# Nanobody edits against the head-to-tail stopper of Emilbogenvirinae

Target, the head-to-tail stopper (possibly one domain of it): MTDIAPLDSAPVFARTSTVTTVTVEVSGVPDITGSFHSKPIRPDRAKLVYHEAGTWRNNPVVSIEVSGPQVRKDGSESKNRSTFTVWHNRVEPWMLDMIEAVRPSTHPKTDDEGIG

Starting nanobody, numbered sequentially along the chain: QVQLVESGGGLVQAGGSLRLSCGASGTYFDDGHMGWYRQASGKQRELVASIFRHGIKLYADSVKGRFTISRDNAKNTVYLQMNSLKPEDTAVYYCKAGMYDGGGREAYWGQGTQVTVSS

Folding the sequences together gives this model.
């Protein structure tokens, strides 16, 4: 069952090619510094969102939001959290592996689609 | 040849807990990924949770907050702790090692272990 609530106009089938969201817990990755090096975060969550608005490297469009506590200069964690949106020109290698693992690996064409 | 040995499946009551284990035997090229996928009757196989060498974890929306994937790096073994189980979690659960297939790398799948959650 792949019922995606916000899918509109799919009369016979439900596909994961619509807007889908996967939340991941993250540990063991380096702190991420924003473009302006102002307040790094220690990532503990990431959210991958598939968008149809564009295509990136032959995959469905992926928007990555990375979040975690802000990290002070002395290495301690703040009570405040930040979320960064990561664009394709700033994706780090571990993020690419994450995208691939979430990618609809079977991109299956259902038997119904093969009939139609 | 790499073989994945899954264990820990079985019958459990709704609300209960179960822990799956998957150990890799043999020589395994380390691209850092191990994961759990599941296939319910009549459905396609889908990602449940993944973990990489750096401890990055992925979870499907349907299991977030209830399932936890973890890894014993010394034993190249991955675990899936399943709490607050629901009947809709009933499926065959497959372990996968490796993510990319090609370029001298291969992804390996286990035989699967049945998890059945009854009311």

All structures and binding changes here are computed predictions, with nothing measured at the bench.

## Leu58 to Lys and Tyr100 to Arg

Against the parent, which is the starting design for now, this mutant loses on predicted affinity. In the parent, CDR2's Leu58 rests on target Val24 and Met98, and CDR3's Tyr100 on target Glu100. The mutant has no reliable pose to inspect. A charged lysine seems a poor match for that greasy patch, but either edit could be responsible.

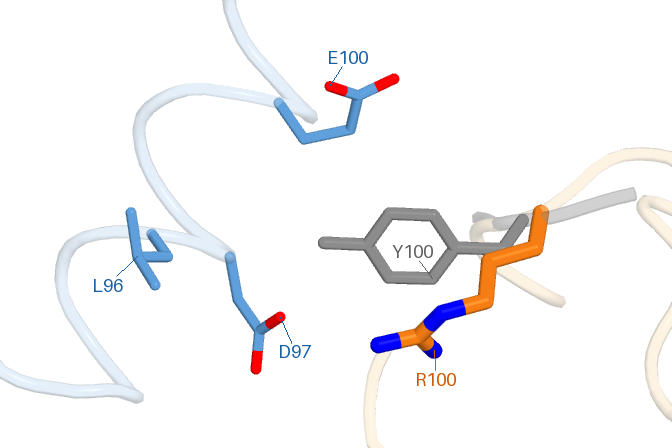
Tyr100 to Arg laid onto the parent's pose near target Leu96, Asp97 and Glu100, with the old side chain gray, the new one orange and target residues blue. Each close-up shows one of several predicted models, with close polar atoms joined by dashes; the description keeps to bonds found in a majority of the models.

## His54 to Tyr

Introduced into the binder, His54 to Tyr compromises predicted affinity. This CDR2 histidine only grazes target Gly28, and the mutant cannot be placed with confidence. So faint a contact does little to explain the loss, and we stay with the parent.

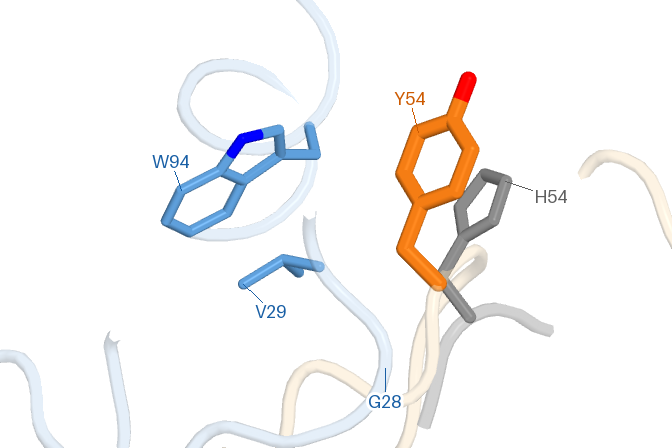
His54 to Tyr laid onto the parent's pose near target Gly28, Val29 and Trp94.

## Phe52 to Leu and Leu58 to Gly

Of the parent and this mutant, the better predicted binder is the parent. Its Phe52, in CDR2, lies against target Asp97 and Met98, while Leu58 covers Val24 and Met98. Both edits remove hydrophobic bulk, glycine taking away the whole side chain, and no dependable pose emerges. Their separate effects cannot be read from this pair.

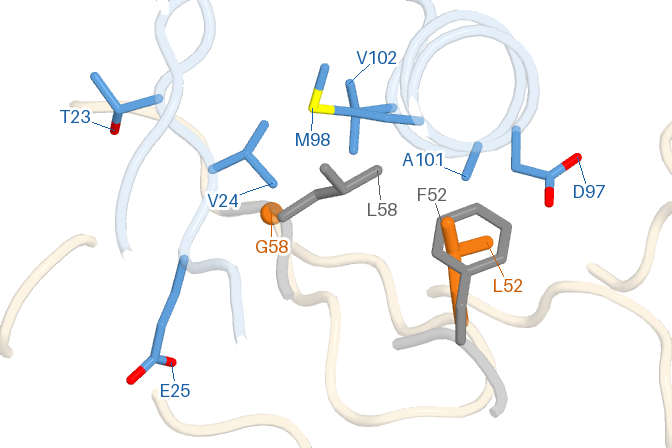
Leu58 to Gly and Phe52 to Leu, with target Val24, Glu25, Asp97 and Met98.

## Leu58 to Ile

With Leu58 to Ile, predicted affinity goes up. The pose shifts: the side chain keeps target Met98 but trades Val24 for Val26, and binder Tyr100 comes off target Glu100. Isoleucine is just as hydrophobic as leucine but branches nearer the backbone, which may fit better beside the target's strand. This mutant becomes the parent.

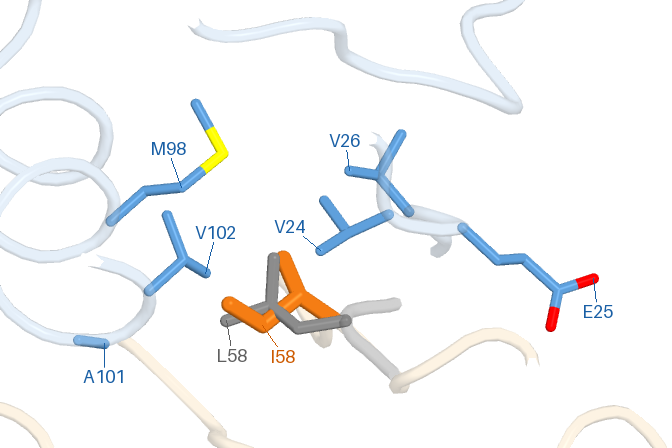
Leu58 to Ile, with target Val24, Val26 and Met98.

## Phe52 to Tyr and Tyr59 to Asp

This mutant loses heavily to the parent on predicted affinity. In the parent, Phe52 sits on target Asp97 and Met98, and CDR2's Tyr59 makes a backbone-to-backbone hydrogen bond with target Glu25. The mutant's pose is uncertain. A hydroxyl pushed into the packing at 52 could hurt, and so could an aspartate beside the negative Glu25.

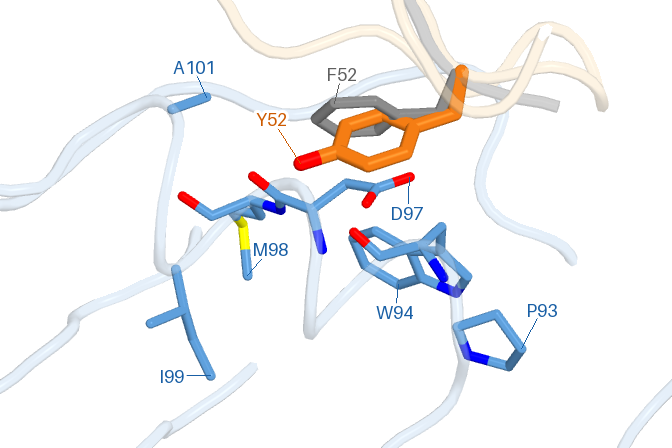
Phe52 to Tyr laid onto the parent's pose near target Trp94, Asp97, Met98 and Ala101.

## Gly98 to Leu

Putting Gly98 to Leu into the binder leaves predicted affinity about the same. Neither residue at this CDR3 position makes a lasting contact with the target, so the added bulk apparently has nothing to grip. The edit is not kept.

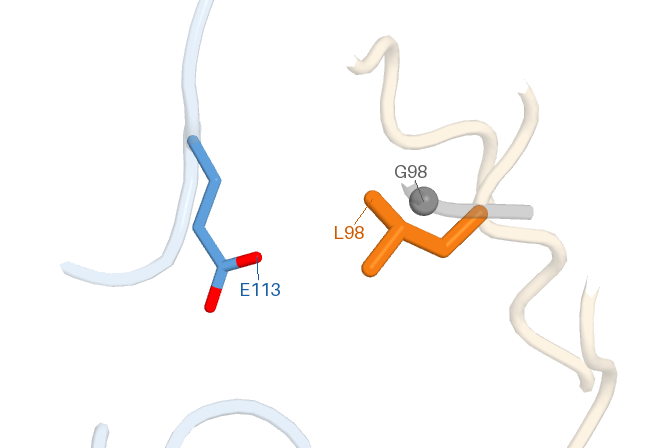
Gly98 to Leu, with target Glu113.

## Gly32 to Arg and Lys57 to Arg

Between this mutant and the parent, the mutant is predicted to bind better. Position 32, in CDR1, has no stable target contact before or after. Position 57, in CDR2, keeps its main-chain hydrogen bond to the backbone of target Ser27. The contacts do not explain the gain or say which arginine provides it. Both carry forward.

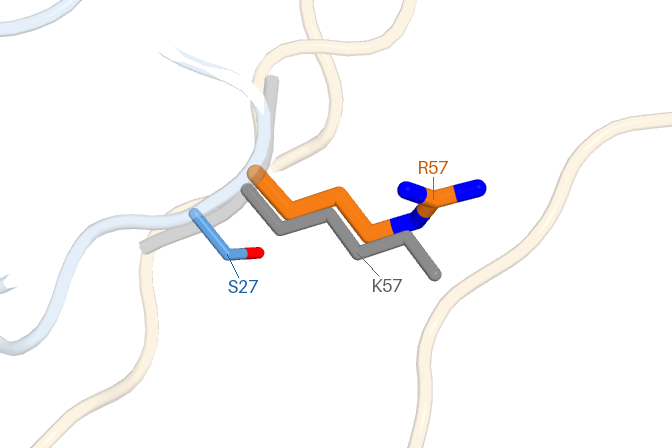
Lys57 to Arg, with target Ser27.

## Phe52 to Tyr

For Phe52 to Tyr alone, predicted affinity drops sharply. The parent's ring nestles against Asp97, Met98 and Ala101 on the target's helix, whereas the mutant finds no convincing pose. The only addition is a hydroxyl, so the site probably lacks either room or a hydrogen-bond partner for it. This edit may also account for much of the loss when it was paired with Tyr59 to Asp.

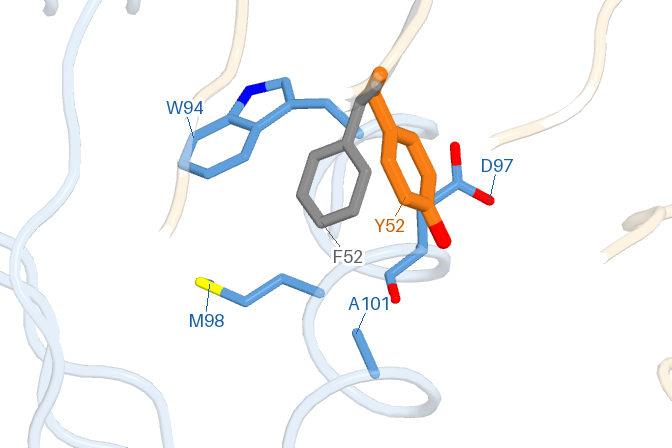
Phe52 to Tyr laid onto the parent's pose near target Trp94, Asp97, Met98 and Ala101.

## Phe52 to Leu

Against the parent, the Phe52 to Leu mutant wins on predicted affinity and takes its place. Leucine holds on to target Asp97 and Met98 while giving up Ala101. Together with the tyrosine result, that suggests a tight spot suited to a compact nonpolar side chain. It also casts suspicion on Gly58 in the earlier pair, although that parent was different.

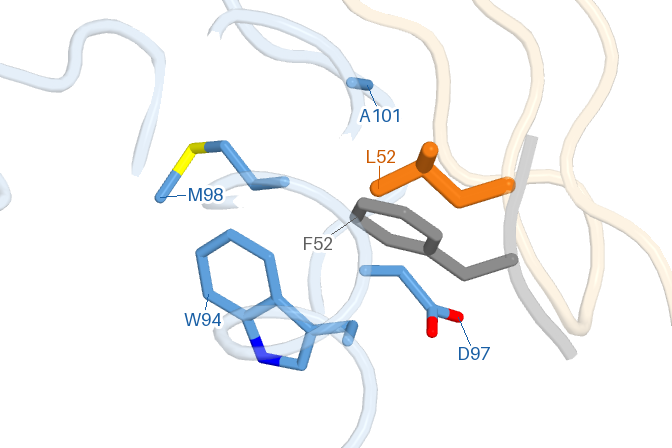
Phe52 to Leu, with target Trp94, Asp97, Met98 and Ala101.

## Met34 to Val

Once Met34 to Val is introduced, predicted affinity is essentially conserved. This CDR1 position has no persistent target contact with either side chain. Elsewhere, binder Arg105 now leans on target Glu100 and forms a salt bridge with it, but also comes near the like-charged target Arg103. Binder Tyr59 loses its packing against target Glu25. These changes may cancel out, and the parent stays.

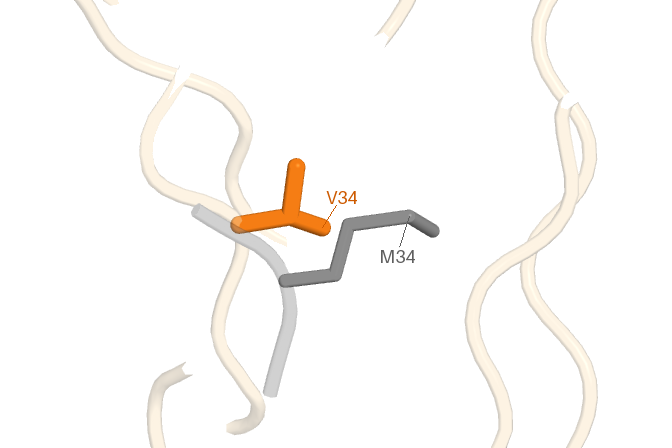
Met34 to Val, with no target residue close enough to be drawn.

## Met34 to Val and Arg105 to Tyr

Of the two designs, this mutant is a better predicted binder than the parent. Val34 still has no steady hold on the target. In CDR3, however, Tyr105 lies against target Glu100, where the parent's arginine has no stable contact. Binder His33 gains a hydrogen bond to target Asp97, while Ile58 and Tyr59 stop packing against target Met98 and Glu25, respectively.

Since Val34 alone makes little difference, the tyrosine is the likely source of the gain. Its ring can cover the glutamate's carbon chain without bringing a positive charge toward target Arg103. Both edits join the parent.

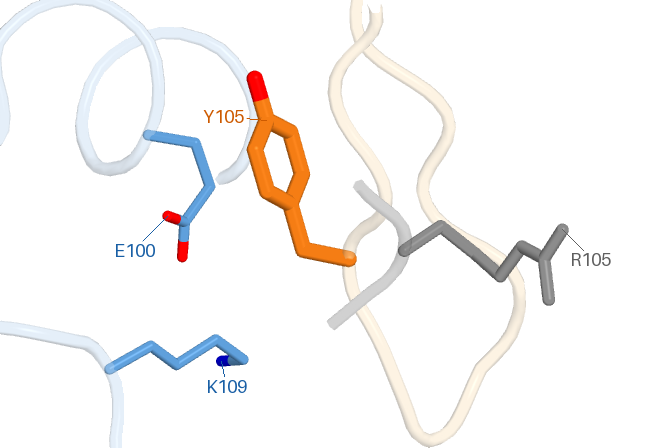
Arg105 to Tyr, with target Glu100 and Lys109.

## Leu52 to Tyr and Arg53 to Ile

With this pair, predicted affinity falls steeply. In the parent, Leu52 touches target Asp97 and Met98. Its CDR2 neighbor Arg53 stretches along target Pro93, Trp94 and Asp97, holding that aspartate through a salt bridge and a hydrogen bond from its own backbone. The mutant has no trustworthy pose. Tyrosine at 52 has already fared badly, and isoleucine cannot form the salt bridge, so both may contribute.

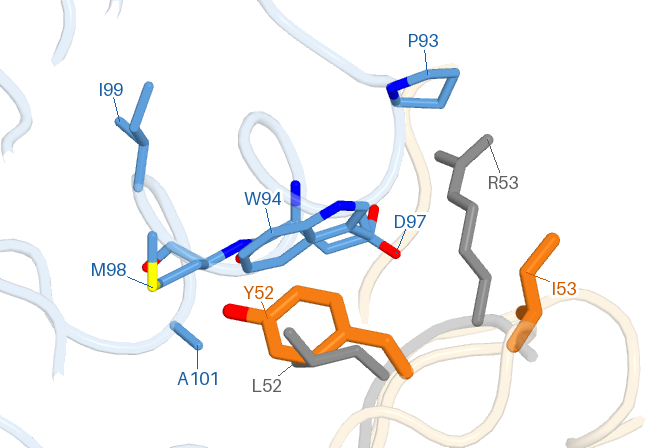
Leu52 to Tyr and Arg53 to Ile laid onto the parent's pose near target Pro93, Trp94, Asp97 and Met98.

## Gly98 to Leu

Against the current parent, Gly98 to Leu loses on predicted affinity. Leucine now reaches target Glu100, which the glycine does not steadily touch. Binder His33 picks up target Ala101 but loses its hydrogen bond to Asp97, and binder Tyr100 leaves target Leu96. The same edit was neutral earlier, so the bulk seems to matter only once it disturbs its neighbors' contacts.

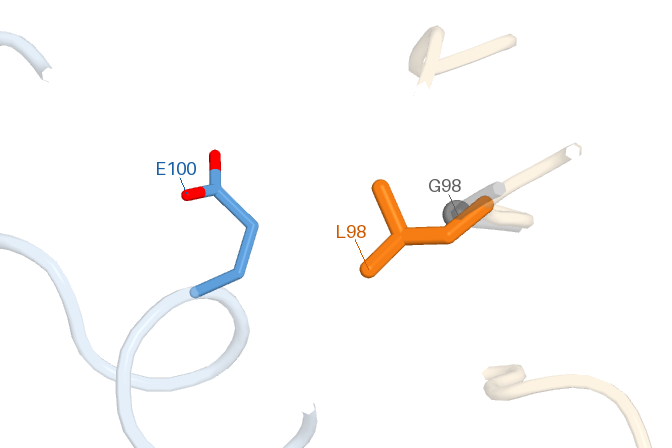
Gly98 to Leu, with target Glu100.

## Ser50 to Phe and Arg53 to Ile

Together in the binder, these edits severely compromise predicted affinity. In CDR2, Phe50 presses on target Ala101, which serine only brushes. Ile53 retains none of the arginine's contacts with target Pro93, Trp94 and Asp97, and binder Ile58 replaces Leu52 against target Met98. Losing the arginine's grip is a plausible cause, though crowding by Phe50 cannot be excluded.

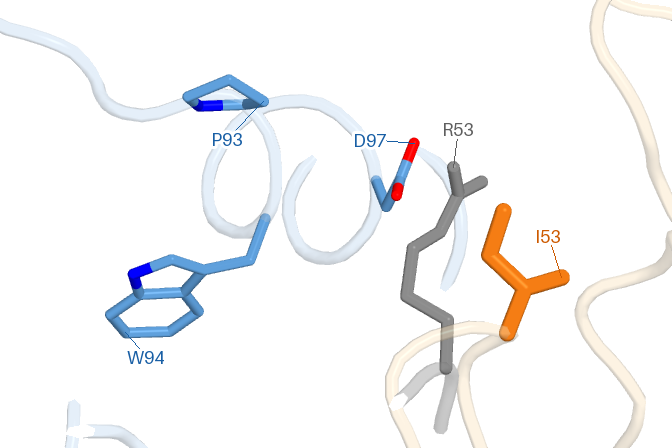
Arg53 to Ile, with target Pro93, Trp94 and Asp97.

## Leu52 to Phe and Tyr105 to Lys

Between the parent and this mutant, the parent is by far the better predicted binder. Phe52 adds target Trp94 to leucine's contacts, and Lys105 stays against target Glu100 while adding a salt bridge. But the pose moves. Binder Ile58 regains target Met98, His33 loses its hydrogen bond to target Asp97, and Arg53 slips off target Pro93 and Trp94. New contacts at the edited positions apparently fail to pay for the displacement, which either edit might cause.

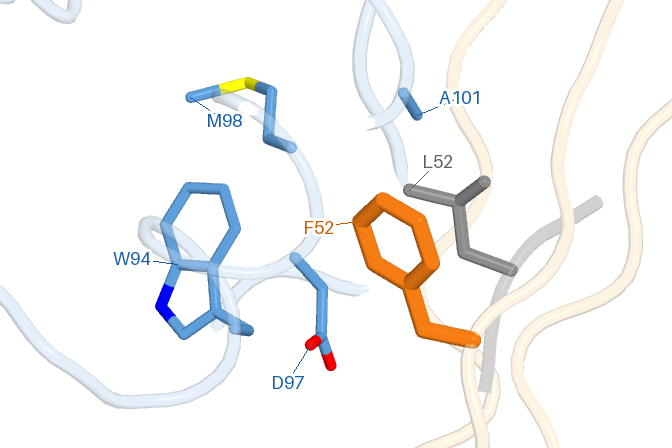
Leu52 to Phe, with target Trp94, Asp97, Met98 and Ala101.

## Lys96 to Ile

For Lys96 to Ile, predicted affinity goes down. This lysine at the base of CDR3 hydrogen-bonds to the backbone of target Glu100, whereas isoleucine has no side-chain donor and makes no lasting contact. Binder His33 moves from target Asp97 to Ala101, and Arg53 loses target Pro93. Framework Tyr37 gains a hydrogen bond to the backbone of target Arg103, and binder Arg45 meets target Pro108, seemingly without making up the loss. The lysine probably helps hold the helix in position.

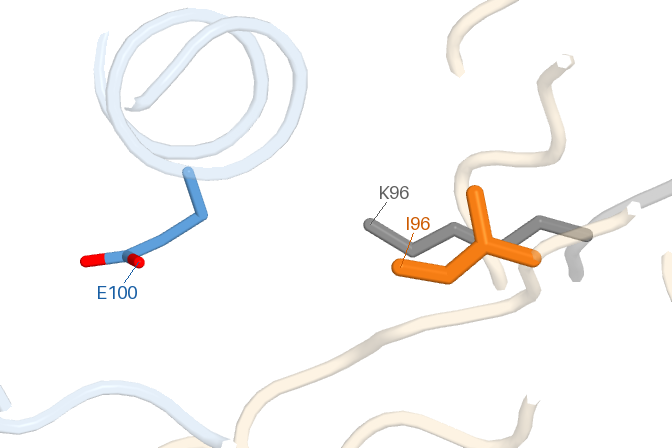
Lys96 to Ile, with target Glu100.

## Gly104 to Thr

The Gly104 to Thr mutant roughly ties with the parent on predicted affinity and is not kept. Neither residue at this CDR3 position engages the target steadily. Binder His33 loses its hydrogen bond to target Asp97 here too, so that bond alone is unlikely to explain the losses in other mutants.

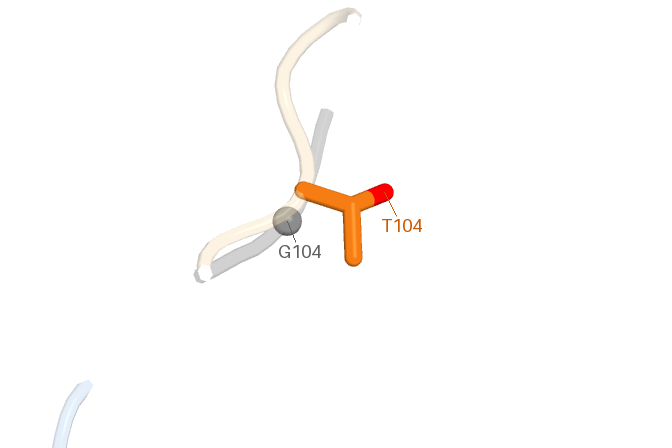
Gly104 to Thr, with no target residue close enough to be drawn.

## Ile56 to Thr and Tyr100 to Arg

Introducing this pair compromises predicted affinity. In CDR2, Thr56 keeps target Val29 and hydrogen-bonds to the backbone of Gly28, but gives up isoleucine's contact with Trp94. Arg100 swaps tyrosine's packing on target Leu96 for a salt bridge with Glu100.

Binder Leu52 and Ile58 pick up target Trp94 and Met98, respectively, while Arg53 leaves Pro93 and Trp94 and His33 loses its bond to Asp97. Both edits trade hydrophobic contact for polar interactions, which may be worth less in competition with water. Neither can be singled out.

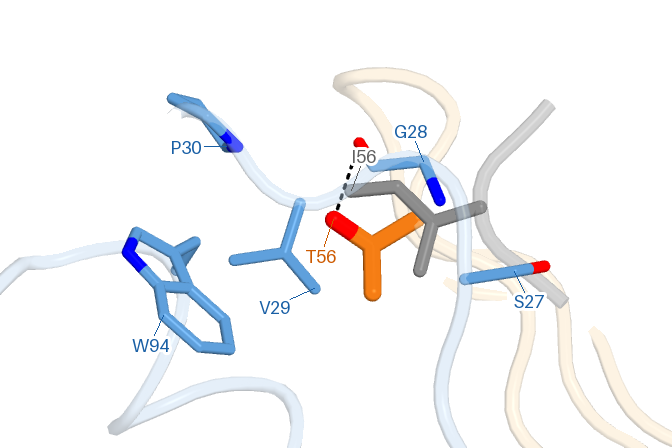
Ile56 to Thr, with target Gly28, Val29 and Trp94.

## What this target wants from a binder

The best design overall carries Gly32 to Arg, Met34 to Val, Phe52 to Leu, Lys57 to Arg, Leu58 to Ile and Arg105 to Tyr. It is predicted to bind far better than the start, with a confidently modelled interface.

Final sequence: QVQLVESGGGLVQAGGSLRLSCGASGTYFDDRHVGWYRQASGKQRELVASILRHGIRIYADSVKGRFTISRDNAKNTVYLQMNSLKPEDTAVYYCKAGMYDGGGYEAYWGQGTQVTVSS

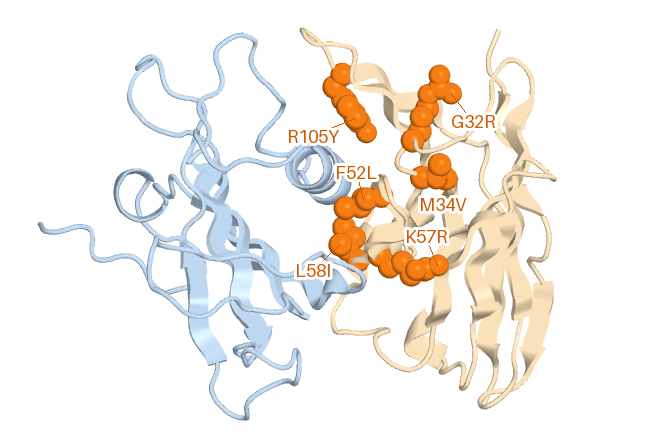
The whole final complex, with the target pale blue, the binder pale orange and side chains that differ from the start as orange spheres.

The predictions favor a CDR2 that spans the target's strand and helix. Binder positions 57 and 59 pair with the backbones of target Ser27 and Glu25. Compact hydrophobic side chains fill in around them: Ile58 on target Val26, Ile56 on Val29 and Trp94, and Leu52 on Asp97 and Met98.

Along the helix, they favor keeping binder Arg53 and His33 at target Asp97, Lys96 at the backbone of Glu100, and tyrosines at 100 and 105 against Leu96 and Glu100. The framework contributes too, though these positions were never varied: Tyr37 meets target Ala101, Leu47 meets Val102, Lys64 lies against Glu25, and Asp61 forms a salt bridge with target Arg45.

The clearest things to avoid are tyrosine at binder positions 52 and 54, isoleucine at 96 and, in the final design, leucine at 98. Replacing Arg53 or putting lysine or glycine at 58 also looks risky, though those edits appear only in pairs. Be wary of chasing target Glu100 with positive charge, too, since no mutant that gains a salt bridge to it improves predicted affinity.